# Side-chain swaps in a minibinder against a mycobacterial PqqD family protein

Target, a PqqD family protein from Mycobacteriaceae: MTDDLQGIDPLDDHDYLVRATLDDEVVTIRVHAAPEIVLDIAGEQADELSVVAATLDYLGKRQRFDELPGQLDLDDVACAYDGYIRDMRRQFATHEA

Starting minibinder, 73 residues: SKKEKFELKKKFIKQVLKEAKVRSLALVLRASKAFKEVANEVKSFKVIPLRGELKAIFYLKSGSSKTYFIPIN

Modelled complex:
């Protein structure tokens, strides 16, 4: 995969600026980590940044990063992809026992 | 409840994607923006495809409705 996450910078109000590289270009995406979605995926002690990173990895397996809108919200991802919450919960829960 | 609103939003977004015949997060974001304006009052909806856009009619608990036009592109 030539698309790689370069970094995720926290902003205000649960927003994150995600930088990714696509073939030598930097693509930026503003992600709102809706607290309800993060809680549903990873629980009360969840690291929001980790959920954002996992979400971009999930989306990157399904489309190119330059095909994503410049701004997105995790609740909209959940609405667009039926398996998103299930897959994220499984990923974050596998080592909780 | 927040869960009931999210489930109704999910049904609305699925219908938007079905009628638009495309999978586009940009379209989802535009539809989500319209839904959020009525989320606390909406009880049901219709989505009607037009040329290049969707007509979304939200039926409110008050008995009134609100209409939005959502570009597909």
């Amino acid at each position: 995969m030539t698309d790689d996450l370069q970094g995720i910078d926290p902003l205000d109000d649960h927003d994150y600026l995600v930088r990714a590289t696509l073939d030598d270009e930097v693509v930026t995406i503003r992600v709102h980590a809706a607290p309800e979605i993060v809680l549903d995926i990873a629980g009360e002690q969840a690291d929001e940044l980790s959920v954002v990173a996992a979400t971009l990895d999930y989306l990157g397996k399904r489309q190119r990063f330059d095909e994503l809108p410049g701004q997105l919200d995790l609740d909209d991802v959940a609405c667009a992809y039926d398996g998103y919450i299930r897959d994220m919960r499984r990923q974050f829960a596998t080592h909780e026992a | 409840s927040k869960k009931e609103k999210f489930e109704l939003k999910k049904k609305f977004i699925k219908q938007v994607l079905k009628e638009a015949k495309v999978r586009s997060l940009a379209l989802v974001l535009r539809a989500s923006k319209a839904f959020k304006e009525v989320a606390n009052e909406v009880k049901s909806f219709k989505v009607i495809p037009l040329r290049g856009e969707l007509k979304a009619i939200f039926y409110l608990k008050s008995g009134s409705s609100k209409t939005y036009f959502i570009p597909i592109n």

The site combined an acidic stretch of the target (Asp73, Asp75, Asp76 and Asp82) with a largely nonpolar patch (Leu59, Pro69, Leu72, Cys79, Ala80 and Tyr81). The binder's first helix lay against target Cys79 and paired lysines with nearby aspartates. Its second helix covered most of the remaining patch, and the loop between them reached target Ala80 and Tyr81.

All structures and outcomes here reflect a computational prediction of the interface, and none was measured in a laboratory. Each round made one or more swaps in the best design so far.

## Round 1: L29H

Binder Leu29, in the second helix, rested against target Pro69, Leu72 and Asp76. With histidine in its place, the variant scored above the starting design, and the swap was kept.

His29 leaned on target Gln71 instead, while binder Leu25 picked up target Tyr81. A polar ring may suit this border between nonpolar and acidic surface better than leucine does.

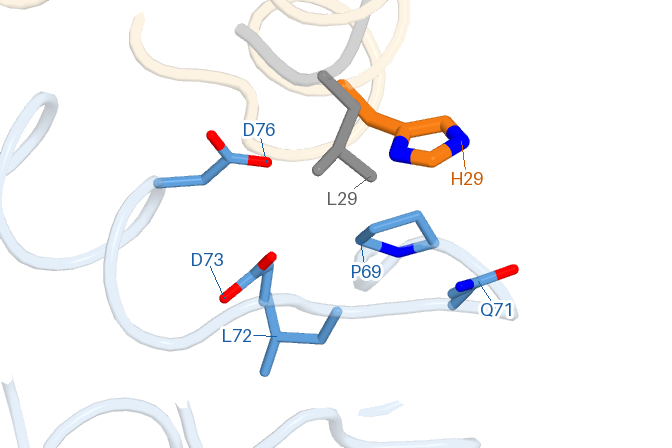
L29H near target Pro69, Gln71, Leu72 and Asp76, with the old side chain gray, the new one orange and target residues blue. The close-ups each come from a single predicted structure, whose polar contacts are dashed; the text goes by what most predictions agree on, which may be fewer bonds.

## Round 2: L25T

Threonine replaced binder Leu25, which extended from the second helix to target Leu59, Pro69, Leu72 and Tyr81. The result scored far below the best design so far.

Thr25 met only target Leu68 and Pro69, although binder Val28 gained contact with target Ala80. A short, partly polar side chain probably left too much of this hydrophobic pocket empty.

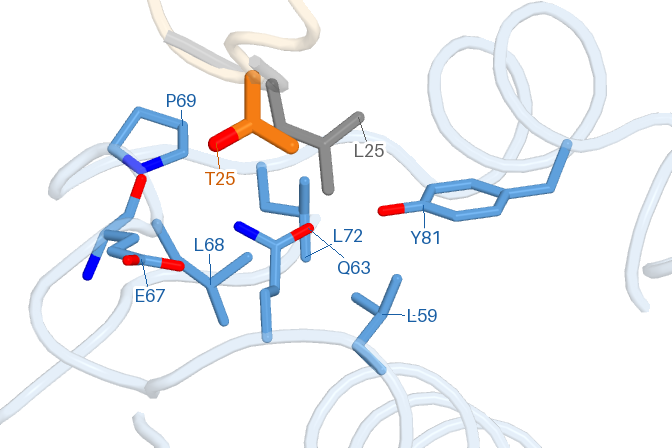
L25T among target Leu59, Leu68, Pro69, Leu72 and Tyr81.

## Round 3: V28A

Binder Val28, a turn further along, lay against target Asp76 and was trimmed to alanine. This variant scored below the L29H design.

Ala28 only grazed the aspartate. Valine's two methyl groups likely supplied the bulk needed to close the gap between the helices of binder and target.

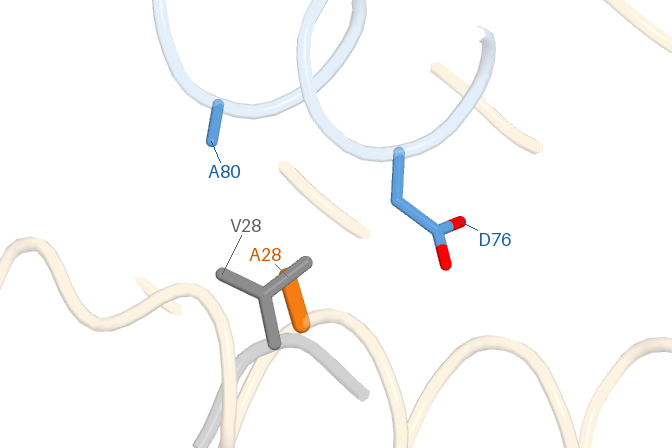
V28A opposite target Asp76 and Ala80.

## Round 4: R23Y/V28S

In the binder's loop, Arg23 hydrogen-bonded to the backbone of target Ala80 and lay along Tyr81. It became tyrosine, while binder Val28, next to target Asp76, became serine. Together the swaps scored far below the best design so far.

The binder could not be placed reliably, so there were no new contacts to interpret. Losing arginine's hydrogen bond or valine's bulk could each have contributed.

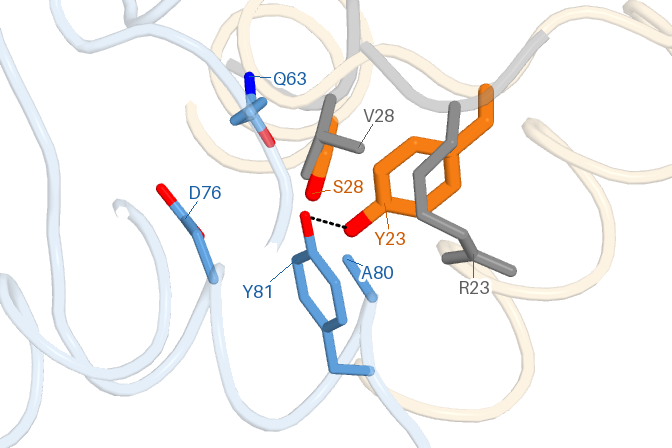
R23Y/V28S with target Gln63, Asp76, Ala80 and Tyr81.

## Round 5: S32E

Binder Ser32, on the second helix, formed a hydrogen bond with target Asp76. Glutamate at this position scored far below the L29H design.

The prediction settled on no dependable arrangement of the complex. A plausible cause was that a small hydrogen-bond donor had become a longer, negatively charged group aimed at an already acidic surface.

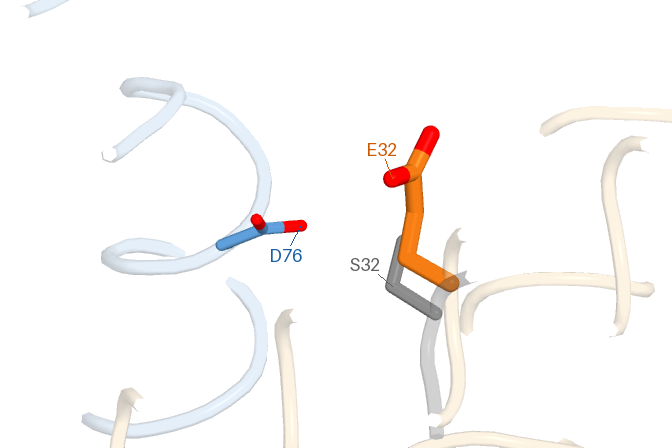
S32E facing target Asp76.

## Round 6: L25M

Binder Leu25, in the pocket of target Leu59, Pro69, Leu72 and Tyr81, was exchanged for methionine. The variant scored above the best design so far, and L25M/L29H went forward.

Met25 gave up target Leu59 but kept the others and added Leu68, Asp76 and Val77. Its longer, unbranched chain probably followed the pocket's contours more closely while remaining hydrophobic.

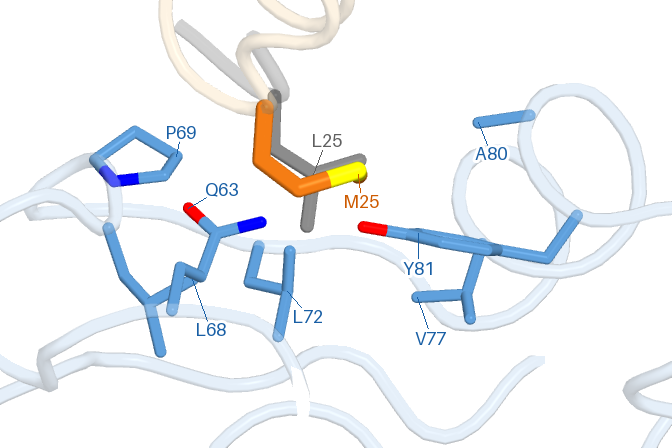
L25M surrounded by target Leu68, Pro69, Leu72, Val77 and Tyr81.

## Round 7: M25W

Tryptophan took the place of binder Met25, which touched target Leu68, Pro69, Leu72, Asp76, Val77 and Tyr81. It scored far below the methionine version.

Trp25 retained those partners, added target Ala80 and hydrogen-bonded to Gln63. Elsewhere, binder Phe6 gained target Ile37 and Ala78, but binder Leu17, Arg23 and His29 lost their packing against target Ala80, Tyr81 and Pro69, respectively. The bulky ring seems to have made its own contacts at its neighbors' expense.

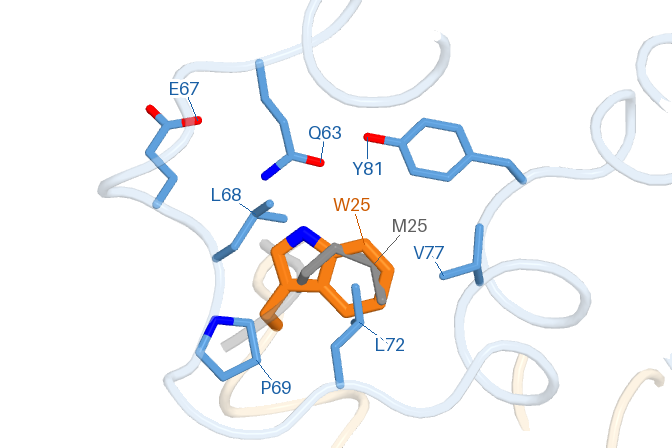
M25W beside target Gln63, Leu68, Pro69, Leu72, Val77 and Tyr81.

## Round 8: I13F/H29L

Binder Ile13, on the first helix against target Cys79, became phenylalanine. Binder His29, which by now touched target Pro69 and Gln71 and hydrogen-bonded to the latter's backbone, returned to leucine. The pair scored far below the best design so far.

Phe13 contacted target Asp76 and Cys79, while Leu29 kept only Pro69. Binder Met25 lost target Asp76 and Val77, and binder Val28 also left Asp76. Removing histidine's backbone bond probably mattered, but this round alone could not separate the swaps.

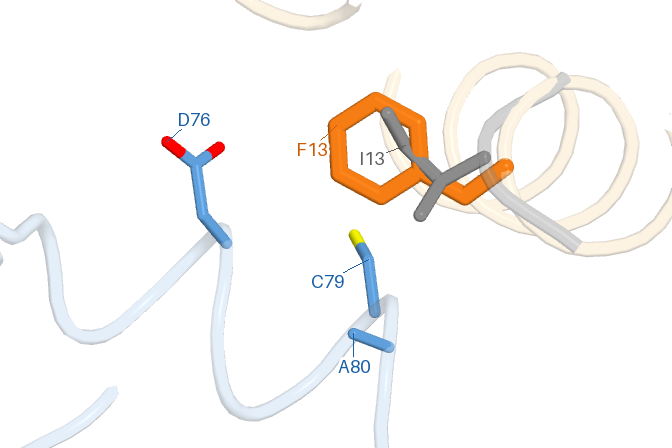
I13F next to target Asp76, Cys79 and Ala80.

## Round 9: M25Y

Binder Met25, spanning the pocket from target Leu68 and Pro69 to Val77 and Tyr81, was changed to tyrosine. The design scored far below L25M/L29H.

Tyr25 touched target Gln63, Leu68, Pro69 and Tyr81 but missed Leu72, Asp76 and Val77. Binder His29 also lost target Pro69 and its bond to the Gln71 backbone. As with tryptophan, a rigid ring apparently could not fit without disturbing nearby contacts.

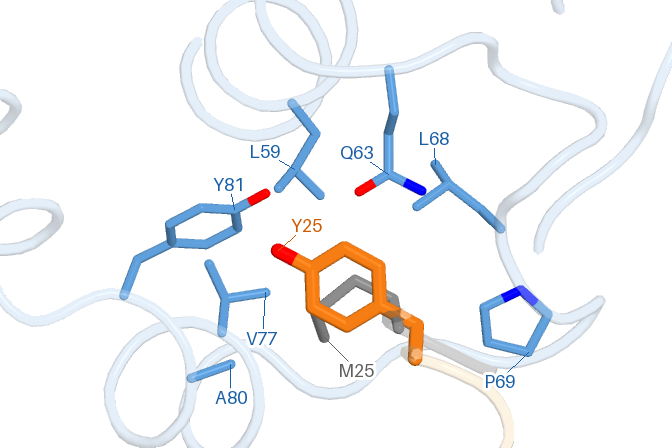
M25Y with target Gln63, Leu68, Pro69, Val77 and Tyr81.

## Round 10: I13F

Binder Ile13, whose partner was target Cys79, again became phenylalanine, this time with His29 retained. On its own, the swap scored below the best design so far.

Phe13 spread over target Asp76, Cys79 and Ala80, and the backbone of binder Met25 gained a hydrogen bond to target Gln63. These added contacts did not explain the decline. The steeper fall in round 8 suggested that H29L had carried a cost of its own.

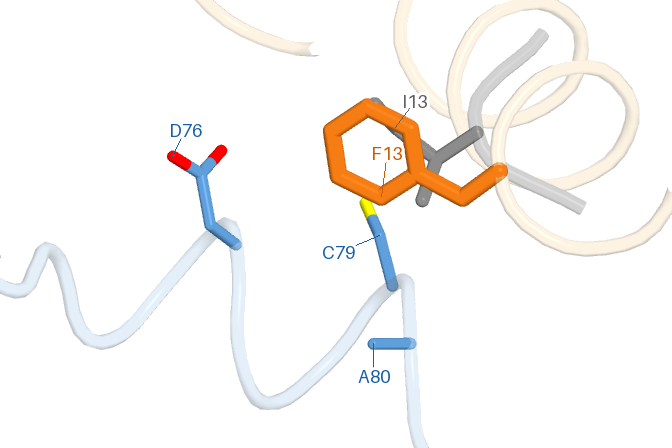
I13F against target Asp76, Cys79 and Ala80.

## Round 11: K9Y/K10W

Binder Lys9 formed salt bridges with target Asp75 and Asp76, and both it and its first-helix neighbor Lys10 touched target Cys79. They became tyrosine and tryptophan, respectively, in a variant that scored far below the best design so far.

Both rings met target Cys79, and Tyr9 touched Asp75 and hydrogen-bonded to Asp76. Binder Lys14, Met25 and Lys36 gained contacts, while binder Phe6 lost target Cys79. Neutral hydrogen bonds may have been a poor substitute for charge pairing, though Trp10 could also have been responsible.

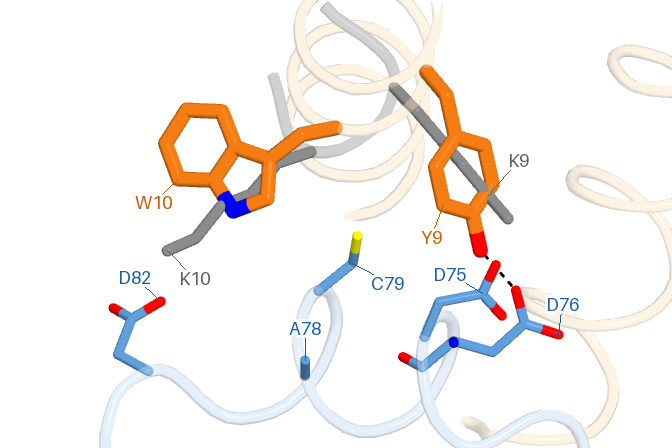
K9Y/K10W across from target Asp75, Asp76, Cys79 and Asp82.

## Round 12: L17A

Alanine replaced binder Leu17, which reached from the first helix to target Ala80. This design scored below L25M/L29H.

Ala17 had no consistent contact with the target. The position likely needed a larger nonpolar side chain to cover the small target alanine.

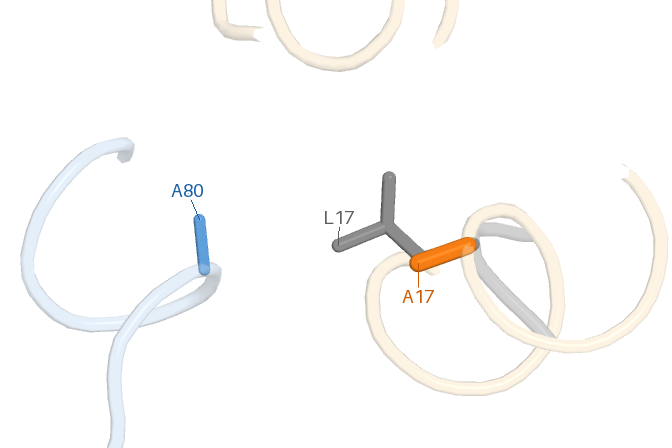
L17A near target Ala80.

## Round 13: K9S/R23W

Binder Lys9, paired with target Asp75 and Asp76, became serine, and binder Arg23, bonded to the target Ala80 backbone, became tryptophan. The combination scored far below the best design so far.

Ser9 merely brushed target Cys79, and Trp23 lay on target Ala80 and Tyr81 without the hydrogen bond. Among other shifts, binder Leu17 left target Ala80, and binder His29 traded its bond to target Gln71 for one to Asp76. Losing polar anchors at both swapped positions probably hurt, in unknown proportions.

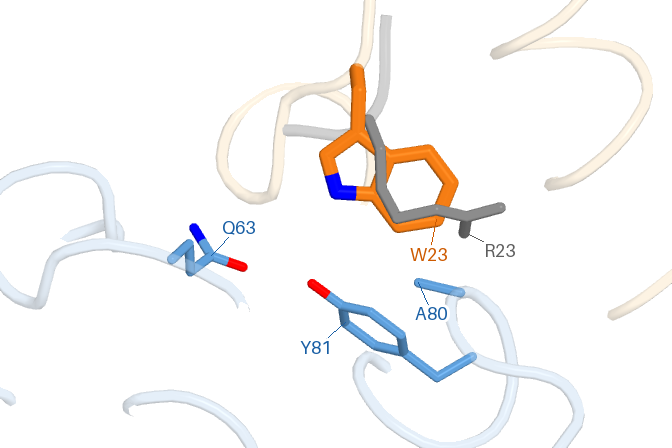
R23W alongside target Gln63, Ala80 and Tyr81.

## Round 14: I13W/R23V

This round put tryptophan at binder Ile13, beside target Cys79, and valine at binder Arg23, beside target Ala80 and Tyr81. It scored far below L25M/L29H.

No trustworthy placement of the binder emerged. Crowding at position 13 and a loop side chain unable to hydrogen-bond were both plausible causes, but neither swap was tried alone.

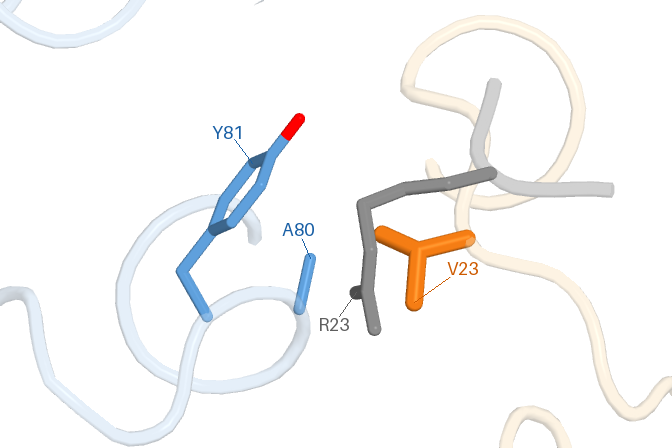
R23V by target Ala80 and Tyr81.

## Round 15: F6I

Binder Phe6, early in the first helix, covered target Asp75 and Cys79. Swapping it for isoleucine gave a variant that scored below the best design so far.

Ile6 made no lasting contact, and binder Lys9 slipped off target Cys79. The shorter, branched side chain presumably lacked the ring's reach.

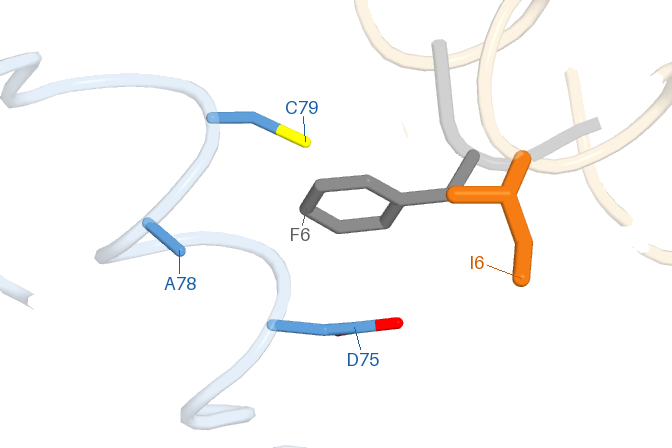
F6I opposite target Asp75, Ala78 and Cys79.

## Round 16: L17I/A26K

Binder Leu17, against target Ala80, became isoleucine. On the second helix, binder Ala26, which only skimmed target Glu67 and Pro69, became lysine. The variant scored above the best design so far, and both swaps were kept.

Ile17 still touched target Ala80, which binder Met25 now reached too. Lys26 ran along target Glu67, Leu68 and Pro69 and hydrogen-bonded to the Asp66 backbone. A long, positive side chain may have usefully extended the interface over this acidic edge, although its effect was not separated from that of L17I.

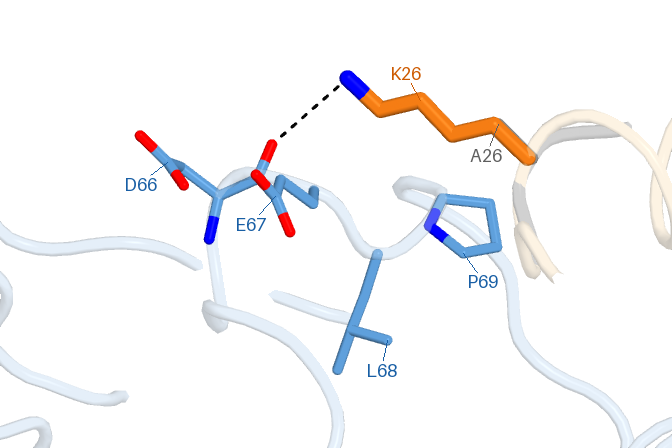
A26K beside target Asp66, Glu67, Leu68 and Pro69.

## Round 17: F6L/R23A

Leucine replaced binder Phe6, which lay on target Asp75 and Cys79, and alanine replaced binder Arg23, which engaged target Gln63, Ala80 and Tyr81. The result scored far below the best design so far.

Leu6 held no stable contact. Ala23 hydrogen-bonded through its backbone to target Gln63 and Tyr81, but the Ala80 bond was gone. Binder Met25 also lost target Ala80, and binder Lys2 lost a salt bridge to target Glu36. Both replacements were probably too short to do their predecessors' work.

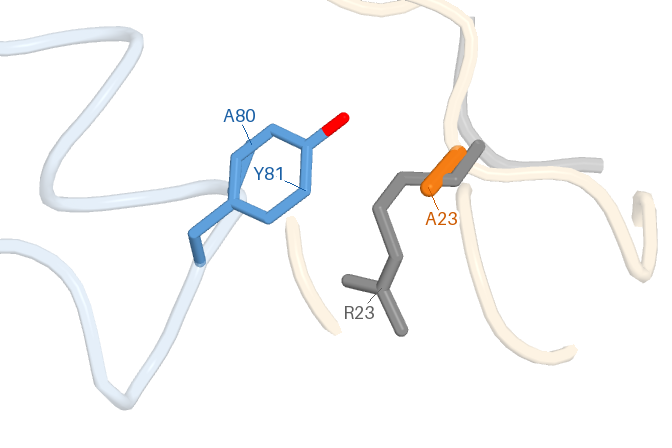
R23A near target Ala80 and Tyr81.

## The final design: L17I/L25M/A26K/L29H

The best design overall came from round 16. It scored far above the start, and its interface was predicted with confidence.

Final sequence: SKKEKFELKKKFIKQVIKEAKVRSMKLVHRASKAFKEVANEVKSFKVIPLRGELKAIFYLKSGSSKTYFIPIN

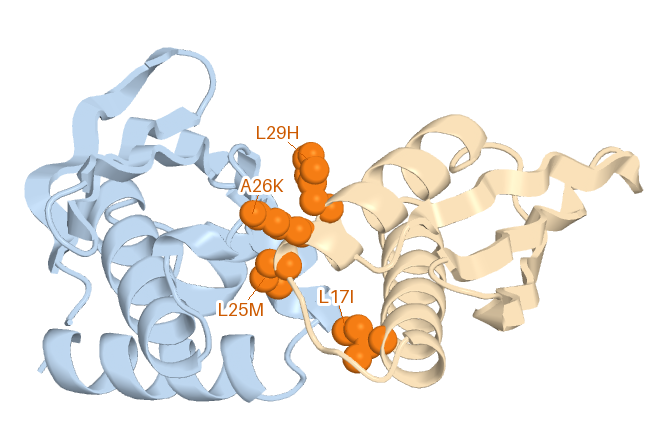
The final complex, with the target pale blue, the binder pale orange and the side chains changed by L17I/L25M/A26K/L29H as orange spheres.

## What this target wants from a binder

The predictions favored a flexible hydrophobic side chain at binder position 25, in the pocket around target Leu68, Pro69, Val77 and Tyr81. Methionine ranked above leucine, while threonine, tyrosine and tryptophan fared poorly. Over target Cys79 and Ala80, size mattered: the binder did best with phenylalanine at 6, isoleucine at 13, leucine or isoleucine at 17, and valine at 28.

Around that core, the favored binder answered the target's acids with positive charges and hydrogen-bond donors. Binder Lys9 paired with target Asp75 and Asp76, and binder Ser32 bonded to Asp76. Binder Lys2, Lys14 and Lys36 made further modelled salt bridges but were never varied. Binder Arg23, Lys26 and His29 bonded to the target backbone at Ala80, Asp66 and Gln71, respectively. Support for His29 came from a single swap, whereas that for Lys9, Arg23 and Lys26 came only from paired ones.

The predictions argued against an acidic residue at binder position 32, aromatic rings at 13 or 25, shorter side chains at 6, 17 or 28, and, less directly, replacing Lys9 or Arg23. Extra contacts from a larger side chain were no assurance of better predicted binding, particularly when neighboring residues lost theirs.